Mutating a nanobody against a helix-turn-helix regulator

The target was a helix-turn-helix transcriptional regulator from Atopobiaceae, possibly a single domain of that protein. The binder was a 123-residue nanobody, numbered here sequentially along its chain rather than by an antibody scheme.

Target sequence: MLHAMQIIPDVARTHVCTQVEVDMRSMLKVRLFEADMSQKELAERVGVSKDTVWRWTTDEGVGSMTLRRAVEVSEVLGCDVDGQFGLFRR

Starting nanobody: QVQLQESGGGLVQAGSSLRLACAATGSSISDYSMGWYRQAPGKQRGMVAIITSGGGTMYADSVKGRFTISRDNAKNTVYLQMNSLKPEDTATYYCHALLSYRGRVRGRYIQYWGQGTQVTVSS

The predicted pose of the binder on its target:
Amino acid sequence: MLHAMQIIPDVARTHVCTQVEVDMRSMLKVRLFEADMSQKELAERVGVSKDTVWRWTTDEGVGSMTLRRAVEVSEVLGCDVDGQFGLFRR
Amino acid sequence: QVQLQESGGGLVQAGSSLRLACAATGSSISDYSMGWYRQAPGKQRGMVAIITSGGGTMYADSVKGRFTISRDNAKNTVYLQMNSLKPEDTATYYCHALLSYRGRVRGRYIQYWGQGTQVTVSS
Repeated sequence: MLHAMQIIPDVARTHVCTQVEVDMRSMLKVRLFEADMSQKELAERVGVSKDTVWRWTTDEGVGSMTLRRAVEVSEVLGCDVDGQFGLFRR
Repeated sequence: QVQLQESGGGLVQAGSSLRLACAATGSSISDYSMGWYRQAPGKQRGMVAIITSGGGTMYADSVKGRFTISRDNAKNTVYLQMNSLKPEDTATYYCHALLSYRGRVRGRYIQYWGQGTQVTVSS
């Protein structure tokens, strides 16, 4: 059946594609630097631990930021949530 | 209002140096974080170098040690000294001004962009 044959090849190609890591790059250090704001000050203004902010500055940890936190951080820093002046890049 | 005009781009051989300048008019840039960004065809505009109003600097890893950003507030101008240029540095270079919102914000930023200057590095 054509549907089953297309599903099988597409699944195989999808599995190959899902093995390619989708890198997310944190831009939070850049935004902090532009705003002349320390990680400690951001943590205080948003109401999270310094370790949480530090995690958001890493490529491995920026994806743990919830949408609500991303909006709060962008408002404090005066940047966008995403895009060229956002908190992360793909 | 701030208007930014870049200059100093051109076609050069690999290993050469160029100095870009960004002249600002309309308002003083002394309170702004200034920066250089670049964009090659088909790519997103990426940060190259930033200099804060206080003089602190940050560089993209790919240019660290080769490029130097500086500012001259008396001339209302920002510079990018680019040494040891590589073909990978080929891009349109844009000047950027960002008003720092530390302690003074209605929740938003003010930013300005220049029109860009082309830098082409041939091997």

The site took in a helical stretch of the target around V30, F33 and E34, the nearby E41, and a C-terminal region running from about G78 to R89. In the starting design, the binder's CDR2 residues I50, T52 and M58 lay against target F33, while S33 in CDR1 and Y37 in the framework hydrogen-bonded to target E34. CDR3 supplied a salt bridge from R102 to target E41 and, with the framework, contacted the C-terminal region. All structures and binding outcomes below were computed, not measured.

Variant 1. L98->Q/S100->A, both in CDR3, was predicted to boost binding. Q98 packed against target E34 as the leucine had, perhaps offering the acid a more suitable polar neighbor, and A100 brushed target A35 and D36, where serine had made no steady contact. The pose shifted: binder Y101 gained a backbone-to-backbone hydrogen bond with A35, and Y109 let go of target D80. Neither mutation could be credited alone, and both were carried into the new running best.

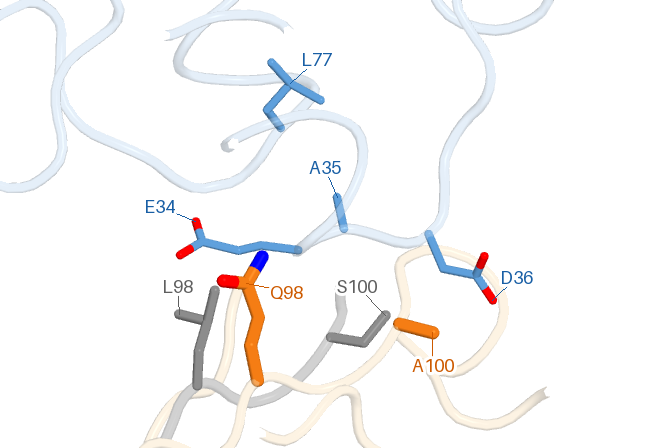
L98->Q/S100->A beside target E34, A35, D36 and L77, with old side chains gray, new ones orange and target residues blue, as in all close-ups. Dashes in these pictures mark polar contacts in a single prediction; the text counts only contacts that most of the models share.

Variant 2. For S53->G/A100->P/R104->S, spanning CDR2 and CDR3, the predicted effect was negative. G53 gave up a faint contact with target D36, and S104 lost the arginine's hydrogen bond to the backbone of target L77. P100 packed on target A35 and D36, but binder Y101 lost its hydrogen bonds to A35 and E41, possibly because proline constrained the loop. The running best stood.

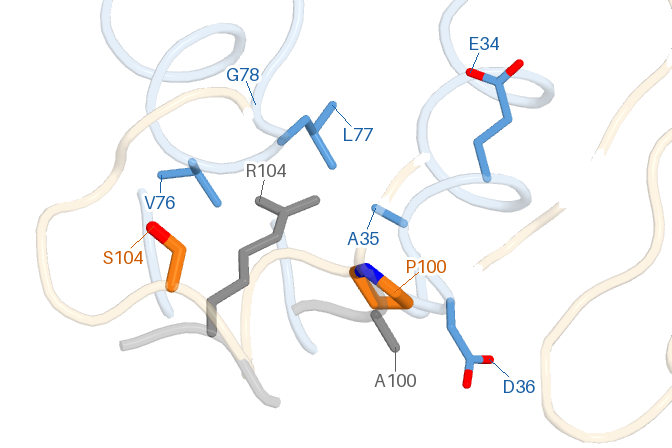
A100->P/R104->S with target E34, A35, D36, V76, L77 and G78.

Variant 3. S53->H/Y101->D was predicted to bind worse. H53 in CDR2 formed a hydrogen bond to target D36. In CDR3, however, Y101 had bonded to target A35 and E41 and packed on D36, M37, E41 and R45, whereas D101 only grazed A35. A short acid seemed a poor substitute for a ring lying between two target acids. Neither mutation was kept.

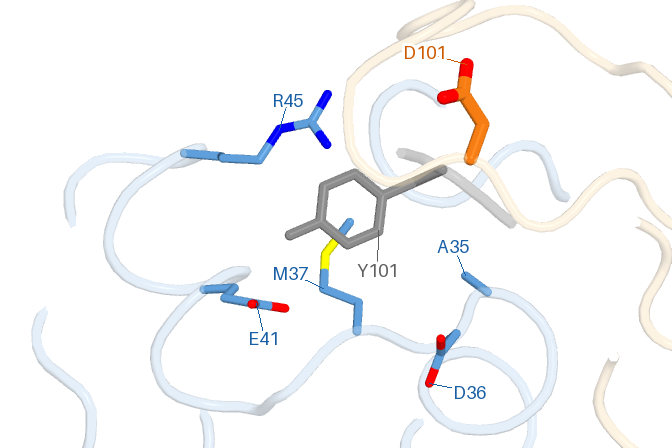
Y101->D with target A35, D36, M37, E41 and R45.

Variant 4. S33->N/M58->V, in CDR1 and CDR2, was predicted to diminish binding sharply and was discarded. S33 had hydrogen-bonded to the backbone of target E34, and M58 had covered target V30 and F33. Asparagine might have crowded the first contact, or valine fallen short of the second, but the complex could not be modelled reliably enough to tell.

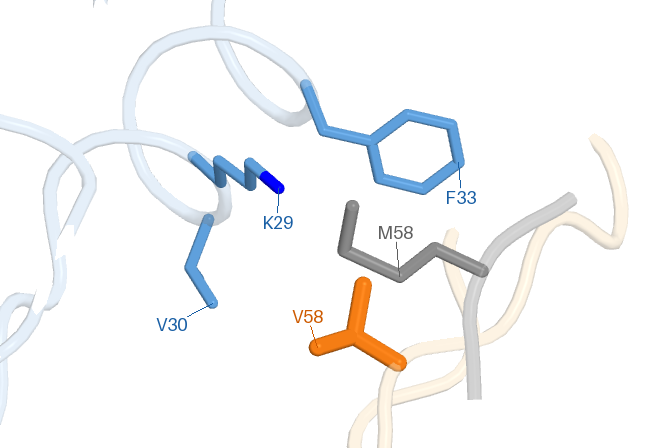
M58->V with target K29, V30 and F33.

Variant 5. Q111->H, near the end of CDR3, had a negative predicted effect and was dropped. The histidine packed on target F85, which glutamine had only skimmed. But the pose moved, binder Q98 left target E34, and Y101 lost its hold on target A35 and D36. The new ring contact apparently did not make up for those losses.

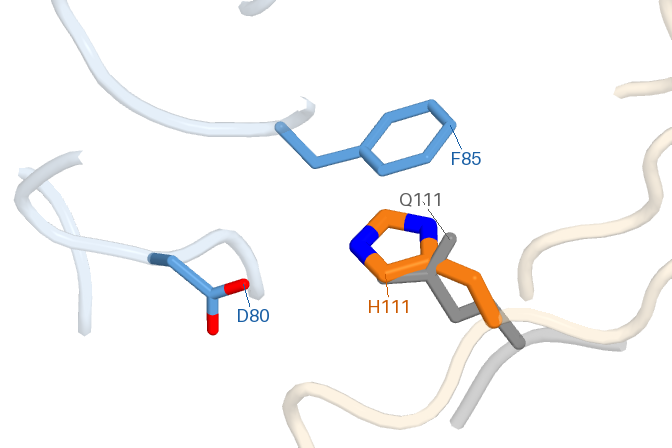
Q111->H with target D80 and F85, the old binder laid onto the new pose.

Variant 6. With I50->A/T52->S in CDR2, predicted binding was about the same. Both smaller residues still packed on target F33, although position 50 lost target E34 and position 52 lost D36. Binder Y101 shed its D36 and E41 contacts, while framework R45 gained a backbone hydrogen bond to target Q84. This patch seemed to tolerate trimming, but the running best was retained.

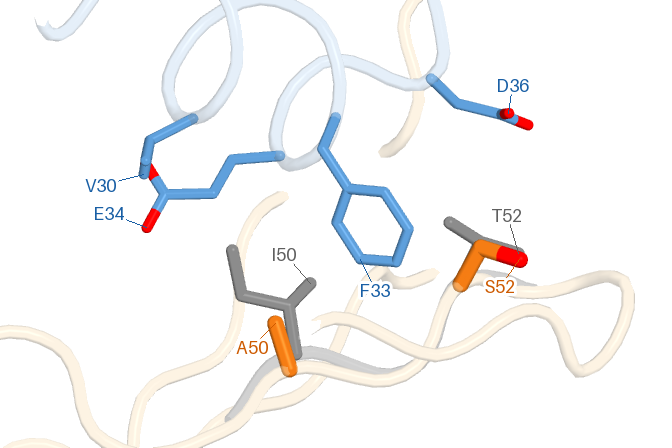
I50->A/T52->S with target V30, F33, E34 and D36.

Variant 7. The CDR3 combination Y101->W/Y109->K/Q111->H was predicted to bind better. W101 kept the backbone bond to target A35 and the packing on M37, E41 and R45, and traded tyrosine's hydrogen bond to E41 for one to the D36 backbone. The broad indole plausibly suited the methionine and the long charged side chains. K109 made no steady contact where tyrosine had packed on target G78, and H111 now hydrogen-bonded to the G78 backbone. Since Q111->H alone had been unfavorable, any benefit from it probably depended on its neighbors. All three mutations entered the running best.

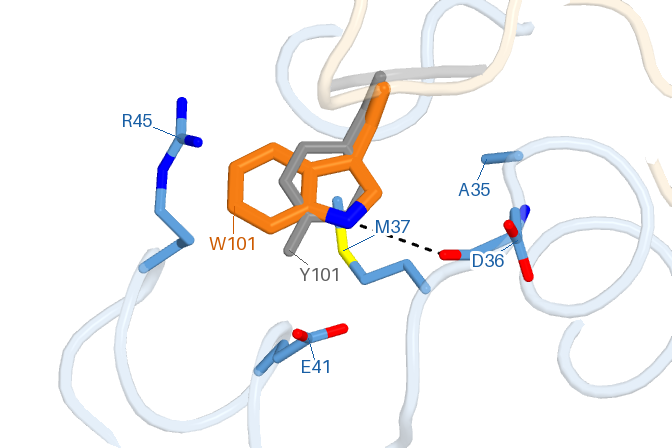
Y101->W with target A35, D36, M37, E41 and R45.

Variant 8. Q98->R/H111->R, also in CDR3, was predicted to diminish binding. R98 left target E34 to pack on A35 and bond to the L77 backbone. R111 kept the G78 bond, packed on F85 and formed a salt bridge with E34, but came close to the like charge of target R31. In the shifted pose, binder K109 paired with target D80, while W101 and R104 lost their bonds to the target backbone. Repulsion and displacement may have outweighed the new salt bridges, and the pair was rejected.

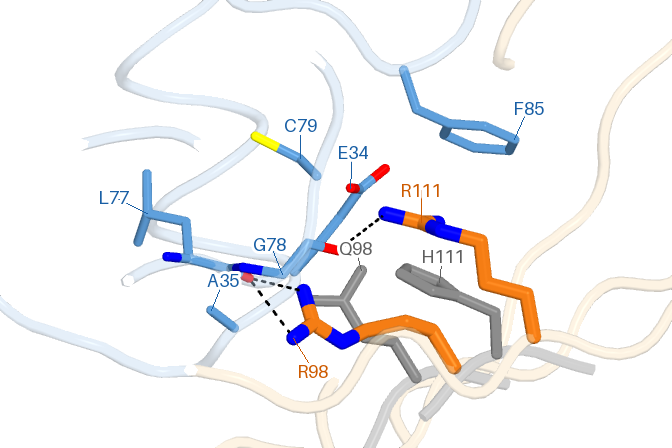
Q98->R/H111->R with target E34, A35, L77, G78, C79 and F85.

Variant 9. H96->N, at the base of CDR3, was predicted to boost binding and became part of the running best. Histidine had lightly touched target E34 and F85, and asparagine made no steady contact at all. The gains lay in the framework, where binder Q44 packed on target Q84 and R45 formed a backbone hydrogen bond to it. The smaller side chain may have let the framework settle closer.

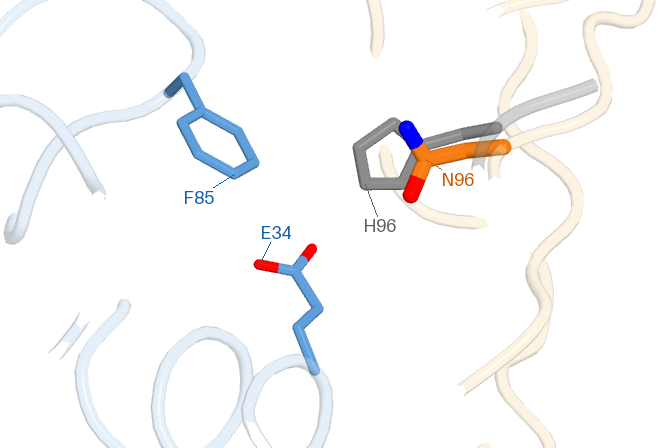
H96->N with target E34 and F85.

Variant 10. L99->P/W101->Y in CDR3 was predicted to bind far worse and was set aside. Neither residue at 99 contacted the target steadily. W101 had bonded to target A35 and packed on M37 and R45, but Y101 only skimmed A35, D36 and R45, and the framework lost both Q84 contacts. Tyrosine had sat well here earlier, so a loop distorted by proline was a plausible, though unisolated, cause.

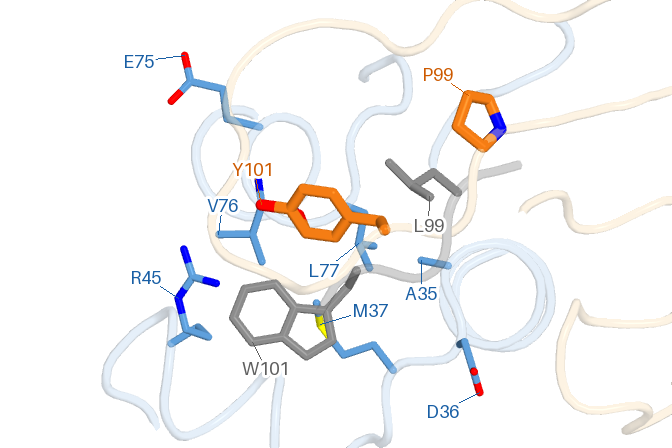
L99->P/W101->Y with target A35, D36, M37, R45, E75, V76 and L77.

Variant 11. The predicted effect of S53->N/W101->D was strongly negative. N53 in CDR2 lost the serine's light touch on target D36, and D101 in CDR3 kept none of the tryptophan's contacts. The pose shifted, pulling binder S33 off target E34, although framework Y37 reached target F85. As in variant 3, aspartate appeared unable to replace the ring, and the running best was unchanged.

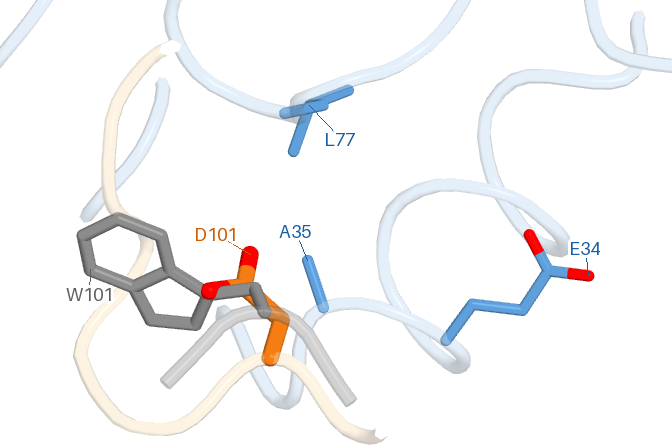
W101->D with target E34, A35 and L77, the old binder laid onto the new pose.

Variant 12. I50->D/T57->I/A100->L, in CDR2 and CDR3, was predicted to diminish binding greatly and was not kept. No dependable pose emerged. I50 had packed on target F33 and E34, while T57 had only grazed F33, and A100 only A35 and D36. Because alanine had been tolerated at 50, an acid placed against F33 and E34 was a likely problem, though the other mutations could have contributed.

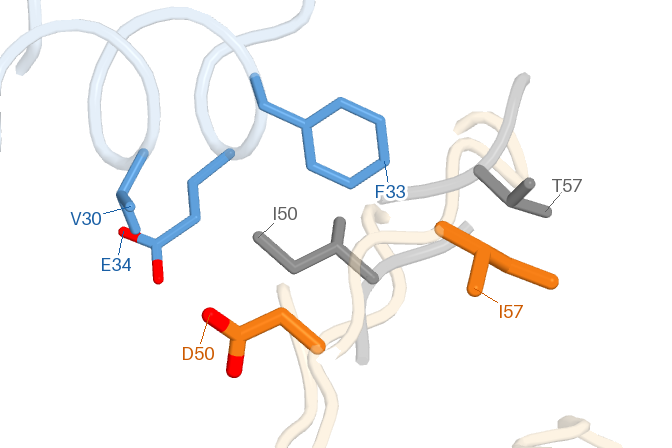
I50->D/T57->I with target V30, F33 and E34.

Variant 13. Q98->I in CDR3 had a large negative predicted effect on its own and was rejected. Both side chains packed on target E34, so the contacts did not explain the drop. A branched hydrocarbon may have suited the neighboring carboxylate, or the loop's shape, less well than a flexible amide.

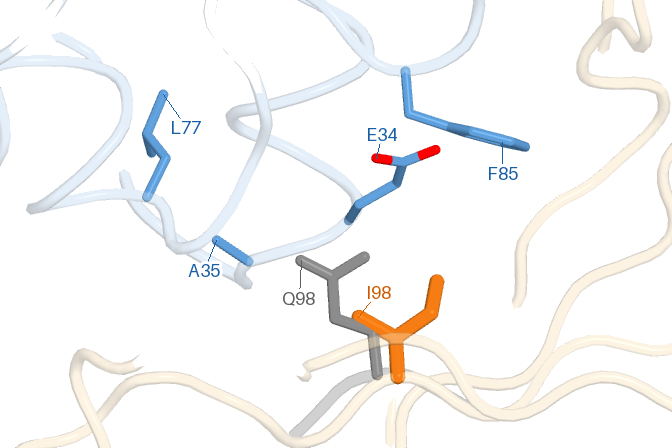
Q98->I with target E34, A35, L77 and F85.

Variant 14. L99->I/W101->Y/H111->Y, all in CDR3, was predicted to bind much worse. Position 99 remained out of contact, Y101 came away from the target, and Y111 exchanged the hydrogen bond to target G78 for packing on F85. As the pose moved, binder Q98 gained a hydrogen bond to target E34, but the framework released Q84. As in variant 5, a ring at 111 meeting F85 coincided with a weaker hold at 101. The running best stayed.

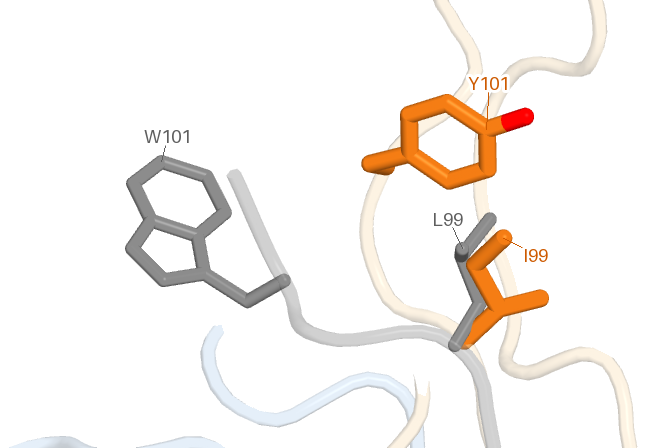
L99->I/W101->Y, the old binder laid onto the new pose, with no target residue close enough to be drawn.

Variant 15. T57->M in CDR2 left predicted binding essentially unchanged and was not adopted. Methionine touched target F33 as lightly as threonine had, suggesting a position at the rim where extra length added little.

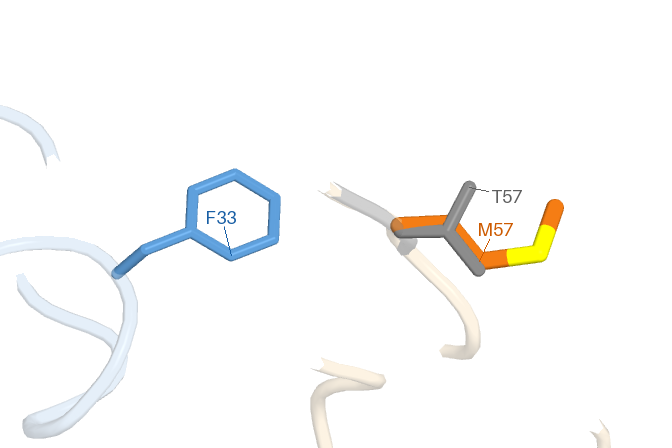
T57->M with target F33.

Variant 16. W101->R in CDR3 was predicted to diminish binding severely and was discarded. Arginine lost the A35 backbone bond and the packing on target M37 and R45, merely brushing E34, A35 and G78. The pose shifted and the framework lost Q84, despite a new salt bridge from binder R108 to target D80. This single mutation isolated position 101 and suggested that a long, charged side chain could not stand in for an aromatic face.

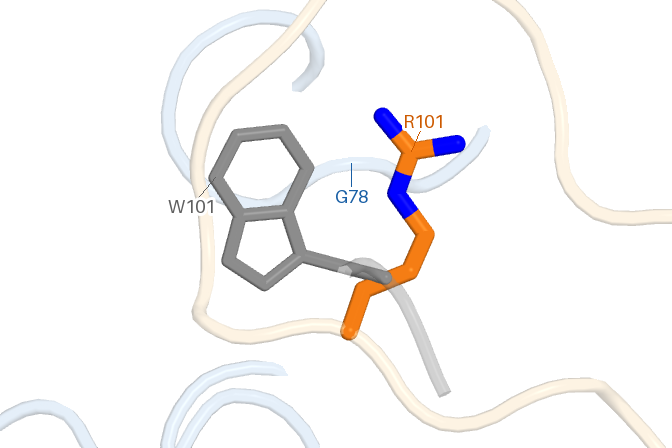
W101->R with target G78, the old binder laid onto the new pose.

Variant 17. For T57->I/Q98->H/W101->E, the predicted effect was heavily negative. I57 in CDR2 still just grazed target F33. In CDR3, H98 had only faint contact with target E34, where glutamine had packed, and E101 left the tryptophan's site for the edge of target V76, L77 and G78. The shifted binder also lost the bond from R104 to L77. Losing the ring probably contributed, and nothing was carried forward.

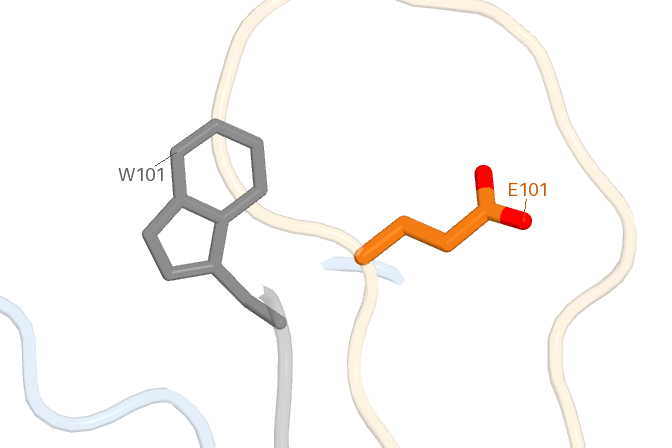
W101->E, the old binder laid onto the new pose, with no target residue close enough to be drawn.

Variant 18. T52->P/L99->R/R104->G was predicted to bind far worse and was dropped. P52 in CDR2 kept target F33 but lost D36. In CDR3, R99 made no steady contact, like the leucine before it, and G104 gave up the hydrogen bond to the target L77 backbone. The pose moved and the salt bridge from binder R102 to target E41 broke. Losing both arginine contacts may have loosened the loop, though no mutation was tested alone.

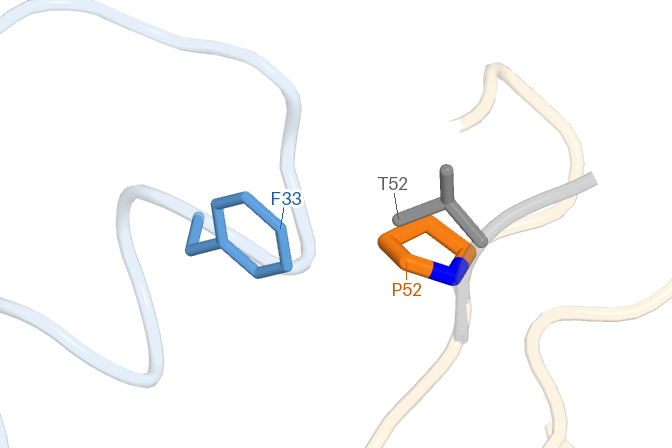
T52->P with target F33, the old binder laid onto the new pose.

Variant 19. M58->V/Q98->N/W101->I, in CDR2 and CDR3, was predicted to diminish binding markedly and was not kept. The complex could not be placed with confidence. Each mutation shrank a side chain that had packed on the target: M58 on K29, V30 and F33, Q98 on E34, and W101 on M37 and R45. Their separate effects could not be resolved.

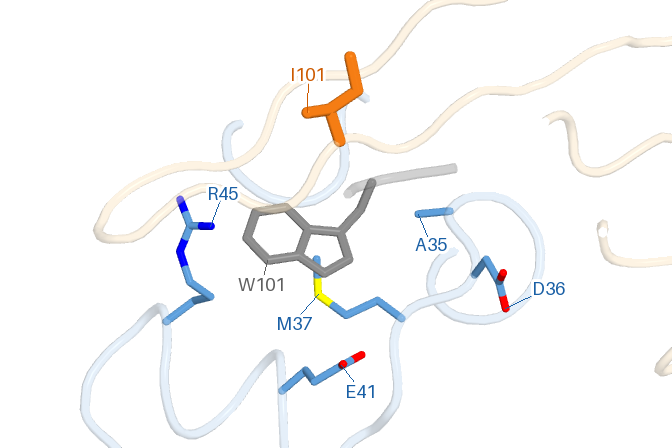
W101->I with target A35, D36, M37, E41 and R45, the variant laid onto the earlier design's pose.

The best design overall was variant 9, carrying H96->N/L98->Q/S100->A/Y101->W/Y109->K/Q111->H. It was predicted to bind far better than the starting nanobody, and its interface was modelled with confidence.

Final nanobody: QVQLQESGGGLVQAGSSLRLACAATGSSISDYSMGWYRQAPGKQRGMVAIITSGGGTMYADSVKGRFTISRDNAKNTVYLQMNSLKPEDTATYYCNAQLAWRGRVRGRKIHYWGQGTQVTVSS

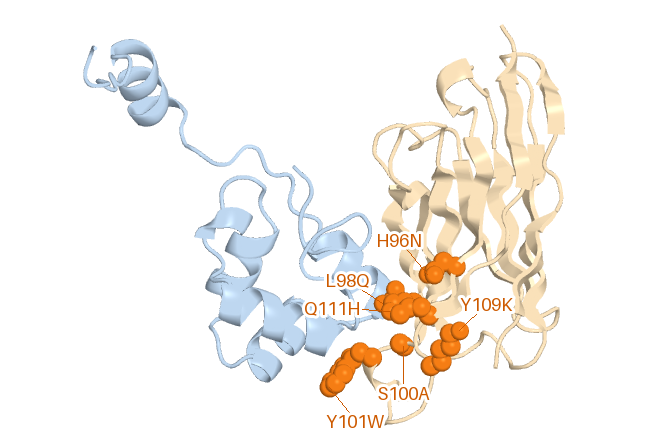
The whole final complex, with the target pale blue, the binder pale orange and side chains that differ from the start shown as orange spheres.

The predictions favored a binder with a large aromatic at 101, tryptophan in the best design, lying on target M37 and R45 while its backbone bonded to A35. Around target E34, they favored polar partners: S33, Y37 and a glutamine at 98. The target's V30 and F33 patch was covered by uncharged side chains, including M47, I50, T52 and M58, with room for smaller residues at 50 and 52 and for either threonine or methionine at 57. The best design also held target E41 with R102 and the exposed L77 and G78 backbone with the hydrogen-bond donors R104 and H111, while a compact asparagine at 96 went with framework contact on Q84.

The predictions disfavored charged residues at 101 and isoleucine at 98. On the weaker evidence of combined mutations, they also argued against an acid at 50, valine at 58, proline at 52, 99 or 100, arginines at 98 and 111, and removal of R104. New salt bridges or packing on target F85 did not improve predicted binding when the pose shifted and the existing CDR3 contacts were lost.